Side-chain replacements in a minibinder against a MaoC-like protein

The starting design was a 72-residue minibinder, modelled with two helices and a strand lying against a MaoC-like domain-containing protein from Actinomycetota. All structures and binding changes described here were predicted by a computational model, not measured.

Target: MPTLAKTVTREDVNAYADASGDQNSLHQDDEVARSVGFSGVIAHGMFTMAHLTSCLIGWLGDPTGLTRLRVQFRAPVYMGETIVASGAVRSLDPDTRRAVLDVWVTLERDGRTEFPIRRGEAEVQLA

Starting design: ELREAVREFYRLARANPGRVRFRRPGGEPADFSSPLYDFEINLNFSPEELEEEGEKFRRAFRAFAAAFKALQ

Folding the sequences together gives this model.
Amino acid sequence: MPTLAKTVTREDVNAYADASGDQNSLHQDDEVARSVGFSGVIAHGMFTMAHLTSCLIGWLGDPTGLTRLRVQFRAPVYMGETIVASGAVRSLDPDTRRAVLDVWVTLERDGRTEFPIRRGEAEVQLA
Amino acid sequence: ELREAVREFYRLARANPGRVRFRRPGGEPADFSSPLYDFEINLNFSPEELEEEGEKFRRAFRAFAAAFKALQ
């Protein structure tokens, strides 16, 4: 599965907050985010999940192929950071052509790899 | 565009609570609002479950994800 990178902007997060109705202060107010231990506002977990899903759908070529997705949100994404969606085939049934993928989202911060999405799993139907 | 795709997906997910699961760090069930710890969606509709609503749900989730492709 090819990787897909996205640099997250304040404008992206504001657009998602408006579209979803999720106006939690963690996504709006740097001072509130700092008060709970973040260095500034963070992206919604669902924003990061949607990026991973669009990577999957782009790779599949058939949007009906994605049949199940499970993700774990484990690290914050700050404004200006670049998230990279990735995946690898865990198993493939050669008769049905159903596959299970390991999927994840990473970013680099202070020389370390962080996992906004960790231990994700997708079930797909290949053509 | 993005607004419409997100809102339609959220509406249909609320109408199909067995298909979408959110969890907070304490393990309790959640809705779409932050903060979230886990998310799962199941799009394996059986033939008996494949009604107009099931197909709408599949389309909405894919449209939701596809709306972010324009940001690439």

The binder's second strand, Y37 to I41, paired backbone to backbone with the target strand running from L69 to F73. Its first helix lay along target A15 to S20, and its second covered the helical face around target M49, A50 and T53.

Mutant 1 combined L36F and A65I in the starting design. The loop residue L36 had touched target M46 and F73, while A65, in the second helix, had rested on target T53. The modelled interface improved greatly, and both replacements were kept. F36 lay among target F38, F73, R74, A75 and P76, and I65 reached target A50, T53 and S54. Both larger side chains probably filled spare room, though their contributions could not be separated.

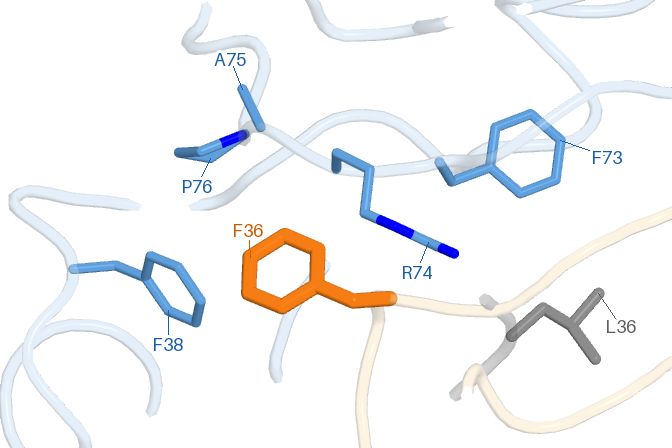
L36F with the old binder laid onto the new pose, showing the old side chain in gray, the new in orange, and target F38 and F73 to P76 in blue. These views use one predicted model apiece and draw its polar contacts as dashes; the description keeps to bonds found in a majority of the models.

Mutant 2 introduced P35F and R58Y. Loop residue P35 had nestled against target L26, F38 and I42; R58, in the second helix, had no lasting contact. Predicted binding was much weaker than for the best design so far. Y58 hydrogen-bonded to the backbone of target P63 and T64, but F35 kept only I42 of its old partners, shifting toward A75 and P76, and binder F36 lost target F73. Proline may have held this loop in shape.

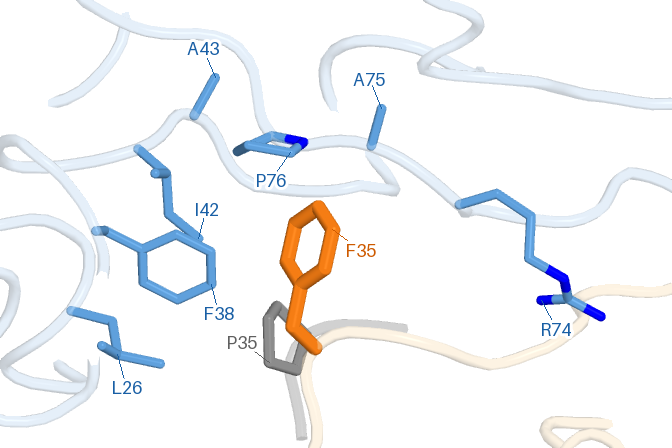
P35F beside target L26, F38, I42, A75 and P76.

Mutant 3 carried Y10Q in the first helix and R62Y in the second. Y10 had hydrogen-bonded to target Y16, and R62 had leaned on target P63. By the model this design was more likely to bind, and it became the best design so far. Q10 bonded to the backbone of target S20, while Y62 bonded to that of P63 and covered P63 and T64. Either side chain may have helped by reaching exposed backbone groups.

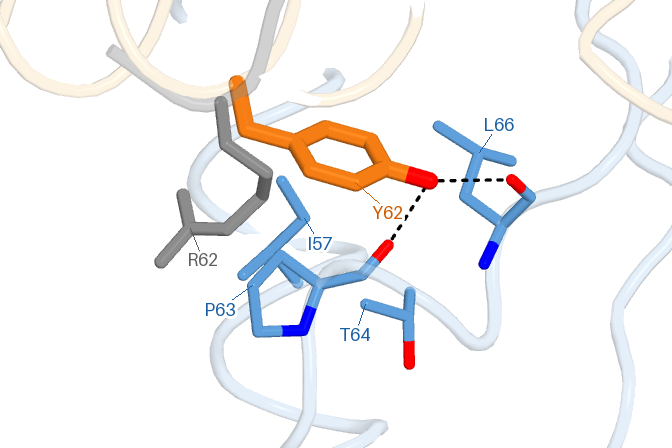
R62Y with target I57, P63, T64 and L66.

In mutant 4 the replacements were Y37F and F64H. Y37 had paired with and rested on target F73, and F64, in the second helix, had touched target Y16. The pair was expected to hurt. F37 kept the same contacts, and H64 hydrogen-bonded to target Y16. A polar ring may suit this site less well, although the missing tyrosine hydroxyl could also have mattered.

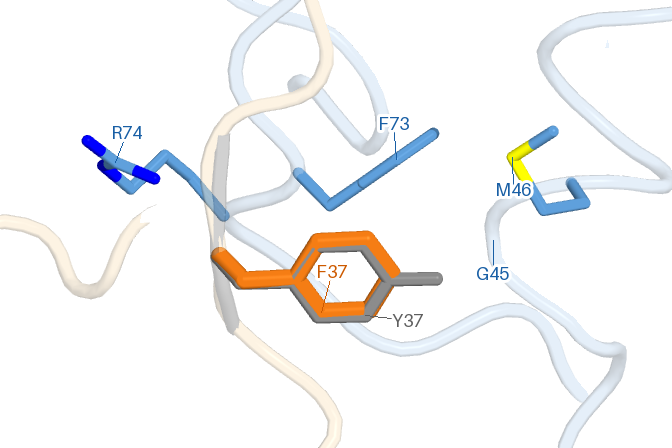
Y37F near target G45, M46, F73 and R74.

Mutant 5 joined F22R, in the first strand, to F68A, in the second helix. F22 had contacted target M46, and F68 had covered target F47 and A50. The modelled interface deteriorated. Both new residues only grazed those partners, and alanine probably left a nonpolar patch underfilled.

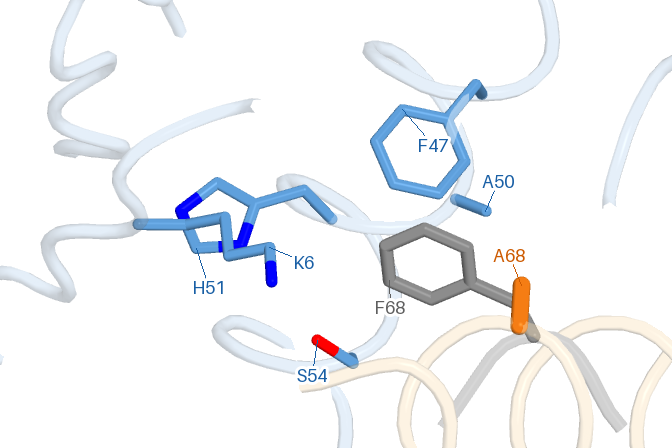
F68A facing target K6, F47, A50, H51 and S54.

Mutant 6 tested R3A and Y37W. R3, in the first helix, had only brushed target D18 and A19, while Y37 had lain along target F73. A weaker binder was predicted. A3 sat on target A19, and W37 added target M46 while keeping its strand pairing. Apart from binder I65 losing target M49, the contacts offered little explanation.

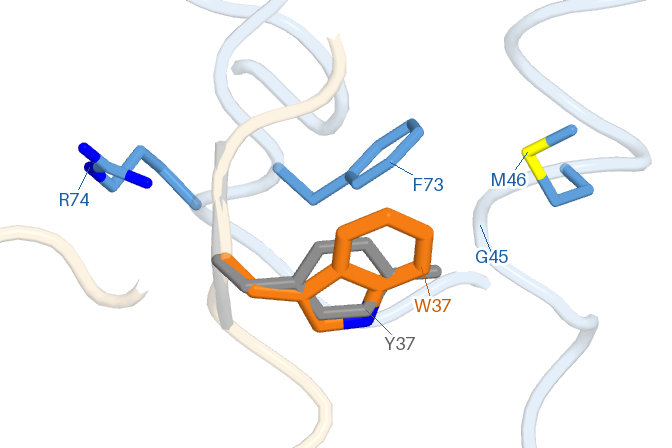
Y37W beside target M46, F73 and R74.

Mutant 7 contained Q10M and R58I. Q10 had bonded to the backbone of target S20, and R58 by now touched target T64. This design was less likely to bind, by the model. M10 merely skimmed target Y16, and I58 found no stable partner. The lost hydrogen bond, which methionine could not replace, was one plausible cause.

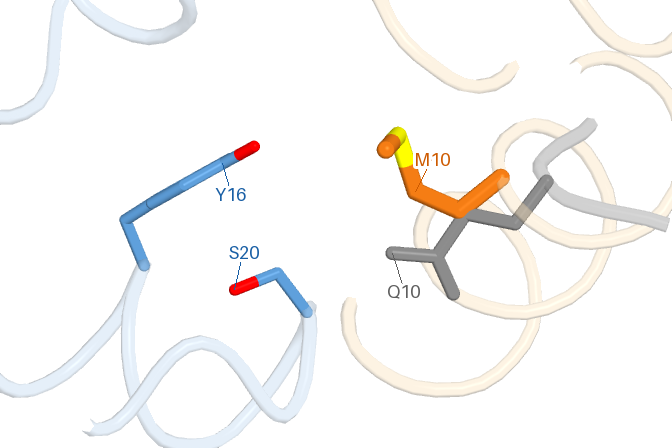
Q10M with target Y16 and S20.

Mutant 8 paired L43N with F68W. The loop residue L43 had touched target L66 and T67, with a backbone bond to T67, and F68 had covered target F47 and A50. Predicted binding was essentially unchanged, and neither replacement was retained. N43 kept T67 but lost L66, whereas W68 spread onto target K6, H51 and S54. A gain may have offset a loss, or both may have been neutral.

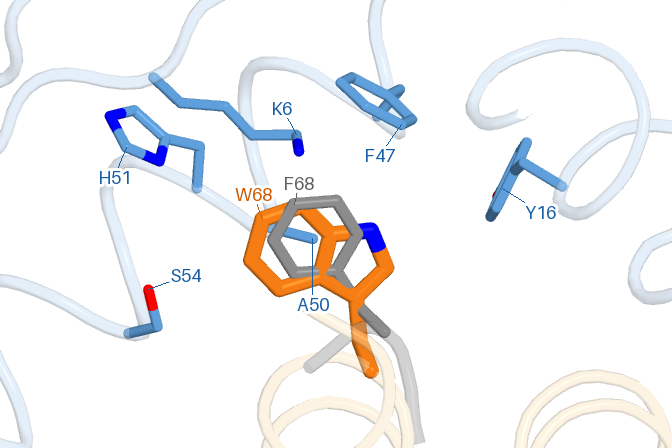
F68W among target K6, Y16, F47, A50, H51 and S54.

Mutant 9 made the replacements F22Y and K69R. F22 had rested on target M46, and K69, in the second helix, had scarcely reached target S54. They were predicted to strengthen binding greatly, and both were carried forward. R69 settled against target S54, but Y22 only grazed M46, and binder Y62 lost its bond to target P63. These contacts did not account for so large a gain.

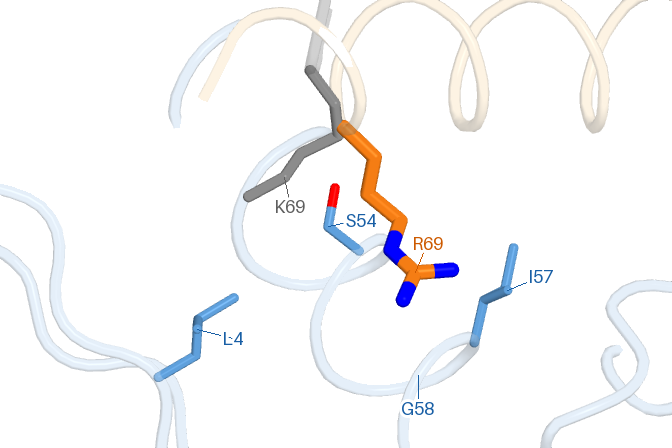
K69R near target L4, S54, I57 and G58.

Mutant 10 altered two loop residues, through P25M and L43R. P25 had touched target R74, and L43 had lain against target L66 and T67. The modelled interface deteriorated sharply. M25 still met R74, but R43 hardly touched T67, and the backbone bonds from binder positions 43 and 44 to that residue disappeared. The end of the strand pairing had probably come loose.

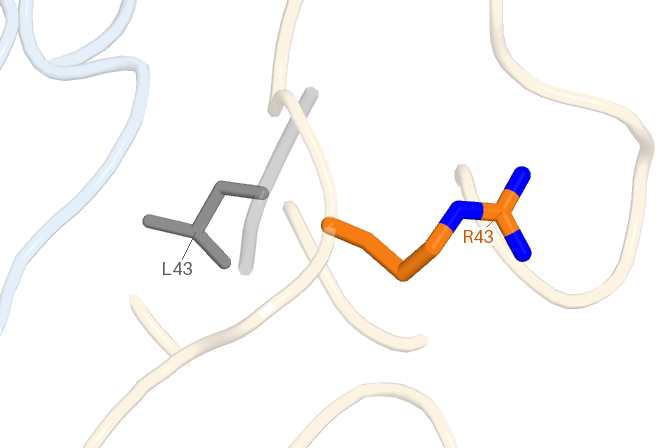
L43R with the old binder laid onto the new pose and no target residue drawn.

Mutant 11 brought together R3H and F68I. R3 had by then formed a salt bridge with target D18, and F68 had contacted target Y16, F47, A50 and H51. The model found no appreciable difference, so the best design so far stood. H3 touched only target A19, and I68 kept all but H51. The salt bridge seemed dispensable, and position 68 appeared to need nonpolar bulk more than a ring.

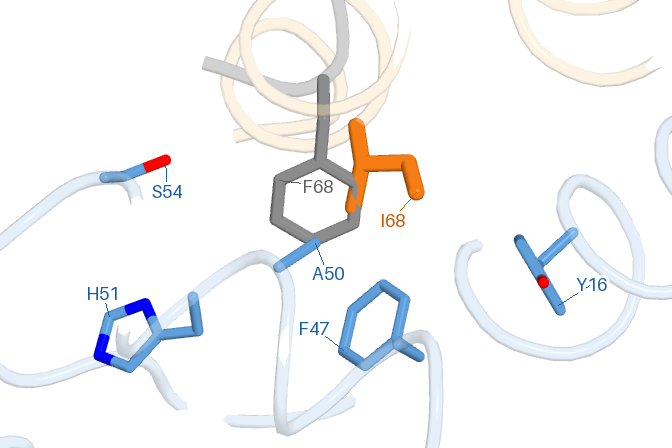
F68I against target Y16, F47, A50, H51 and S54.

Mutant 12 comprised F36L and Q72N. F36 had sat between target F38 and the stretch from F73 to P76, and the binder's terminal Q72 had hydrogen-bonded to target K6. The result was expected to be a weaker binder. N72 preserved that bond and added target F47, but L36 retained only target R74. Together with mutant 1, this suggested that the site favored the larger ring.

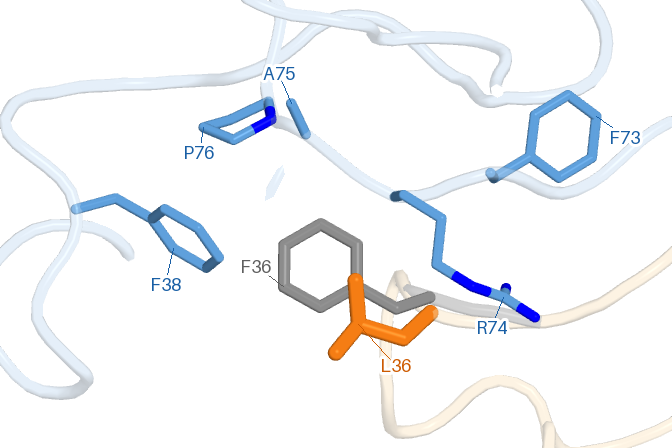
F36L with target F38 and F73 to P76.

Mutant 13 introduced R7D and Y37K. From the first helix, R7 had bonded to the backbone of target D18 and A19, while Y37 had rested on target F73. By the model, binding became far less likely. K37 maintained the strand pairing, but D7 had no lasting contact. Aspartate cannot donate hydrogen bonds to backbone carbonyls as arginine does, and nearby target D18 may have repelled it.

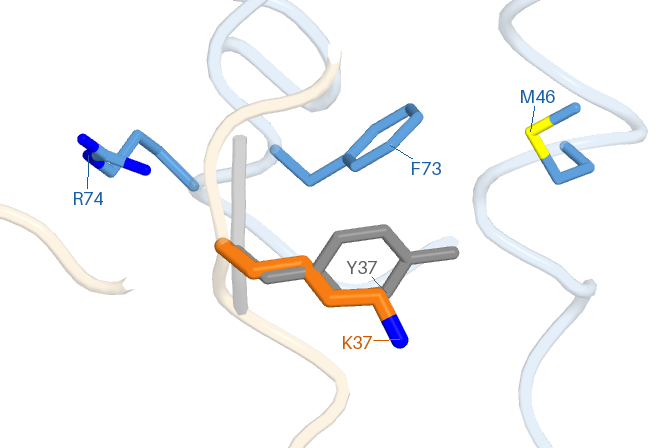
Y37K beside target M46, F73 and R74.

Mutant 14 combined V6L with L43N. V6, in the first helix, had touched target A19 and S20, and L43 had contacted target L66 and T67. The combination was predicted to weaken binding. L6 additionally reached target Y16, and N43 again lost L66. Leucine may have crowded the helix contact, or N43 may have carried a cost that W68 masked in mutant 8.

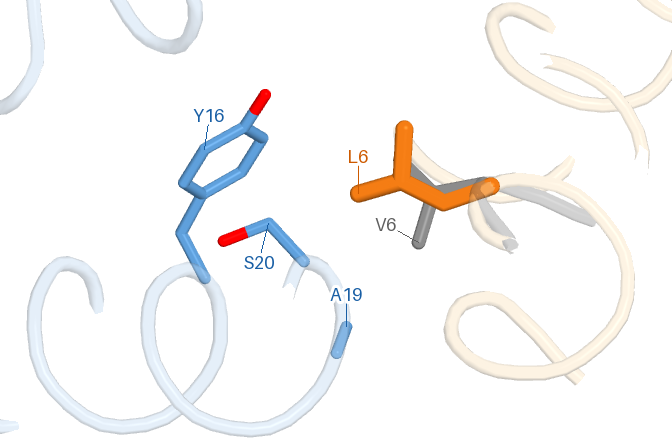
V6L against target Y16, A19 and S20.

Mutant 15 carried Y37F and I65T. Y37 had lain along target F73, and I65 had spanned target A50, T53 and I57. The pair was expected to hurt considerably. F37 reproduced the tyrosine's contacts, while T65 lost A50. The smaller, more polar threonine probably suited this largely nonpolar patch poorly, although Y37F was never tested alone.

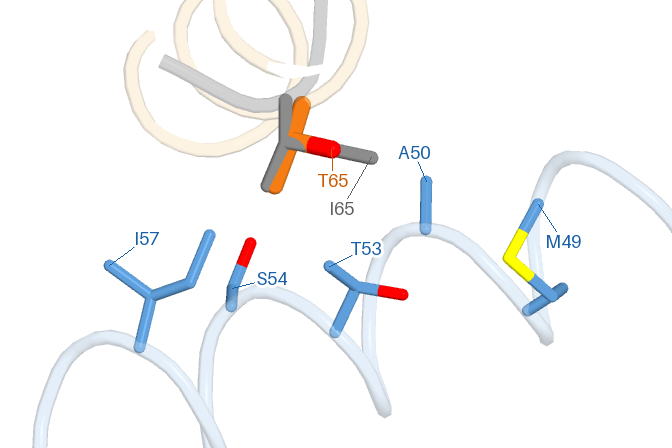
I65T facing target M49, A50, T53, S54 and I57.

Mutant 16 consisted of N44D and Y62L. The loop residue N44 had made a backbone bond with target T67, and Y62 had covered target P63 and T64 while bonding to the backbone of L66. The modelled interface deteriorated, even though D44 gained a salt bridge to target R98. L62 kept the packing but lost the hydrogen bond, suggesting a role for the tyrosine hydroxyl.

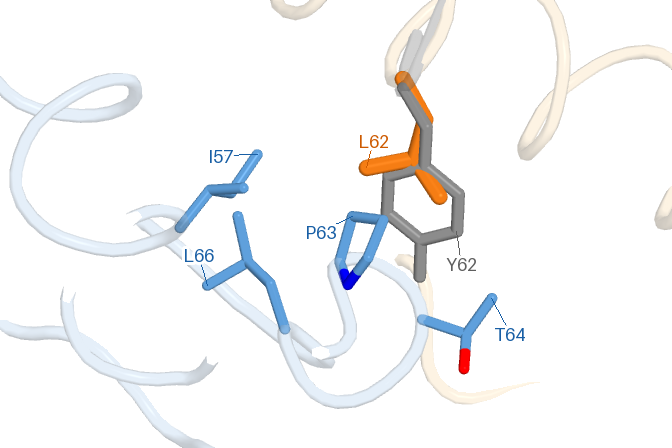
Y62L near target I57, P63, T64 and L66.

Mutant 17 tested Q10L and F39I. Q10 had bonded to the backbone of target S20, and F39, in the paired strand, had lodged among target M46, M49, V71 and F73. A much weaker binder was predicted. L10 touched S20 without the bond, and I39 no longer packed against M49 or V71. Lost polar anchoring and an underfilled pocket may both have contributed.

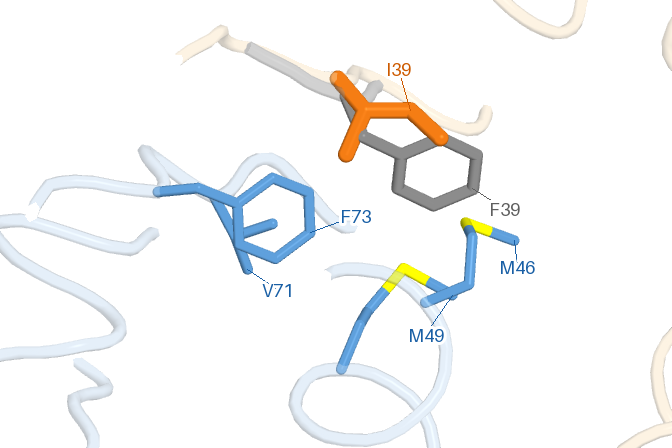
F39I among target M46, M49, V71 and F73.

Mutant 18 contained I41L and L43F. I41, in the paired strand, had rested on target L69, and L43 on target L66 and T67. This design was less likely to bind, by the model. Both residues kept their backbone bonds, but L41 lost side-chain contact with L69 and F43 with L66, while binder N44 lost its bond to T67. Shape, not just hydrophobicity, seemed to matter here.

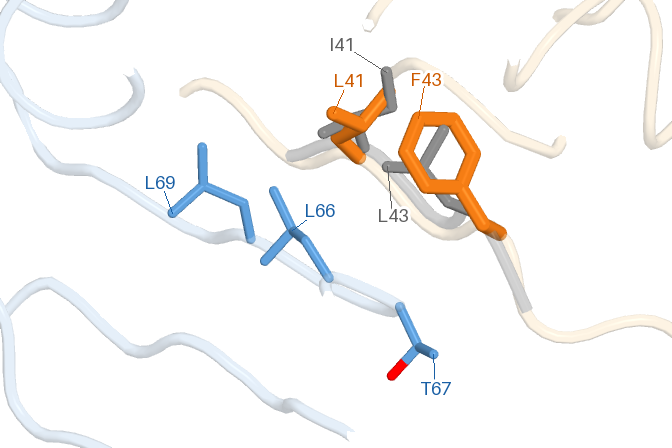
I41L and L43F with target L66, T67 and L69.

The best design overall was mutant 9, which carried Y10Q, F22Y, L36F, R62Y, A65I and K69R. It had a confidently modelled interface and was predicted to bind much more strongly than the starting design.

Final design: ELREAVREFQRLARANPGRVRYRRPGGEPADFSSPFYDFEINLNFSPEELEEEGEKFRRAFYAFIAAFRALQ

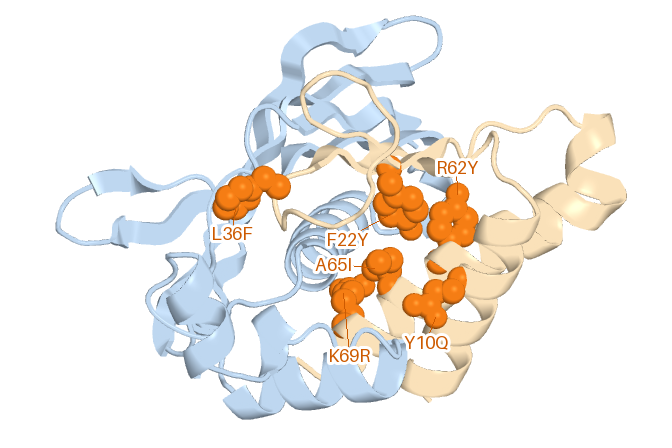
The final complex, with the target in pale blue, the binder in pale orange, and side chains that differ from the start as orange spheres.

Because replacements came in pairs, preferences at single positions remained inferences. The predictions favored a binder strand paired along target T67 to F73, with phenylalanine at binder positions 36 and 39 filling the hollows around target F73, supported by binder P35, Y37, I41 and L43. On the binder's second helix they favored nonpolar bulk at 64, 65 and 68 over target Y16, F47, A50 and T53, and tyrosine at 62 beside target P63. On its first helix they favored hydrogen-bond donors, R7 and Q10, facing the backbone of target D18 to S20. Binder Y22 and R69 were jointly favored for unclear reasons. The predictions argued against shrinking the nonpolar anchors too far, replacing the binder's loop proline at 35, or giving it an acid at 7, a nonpolar residue at 10 or an arginine at 43.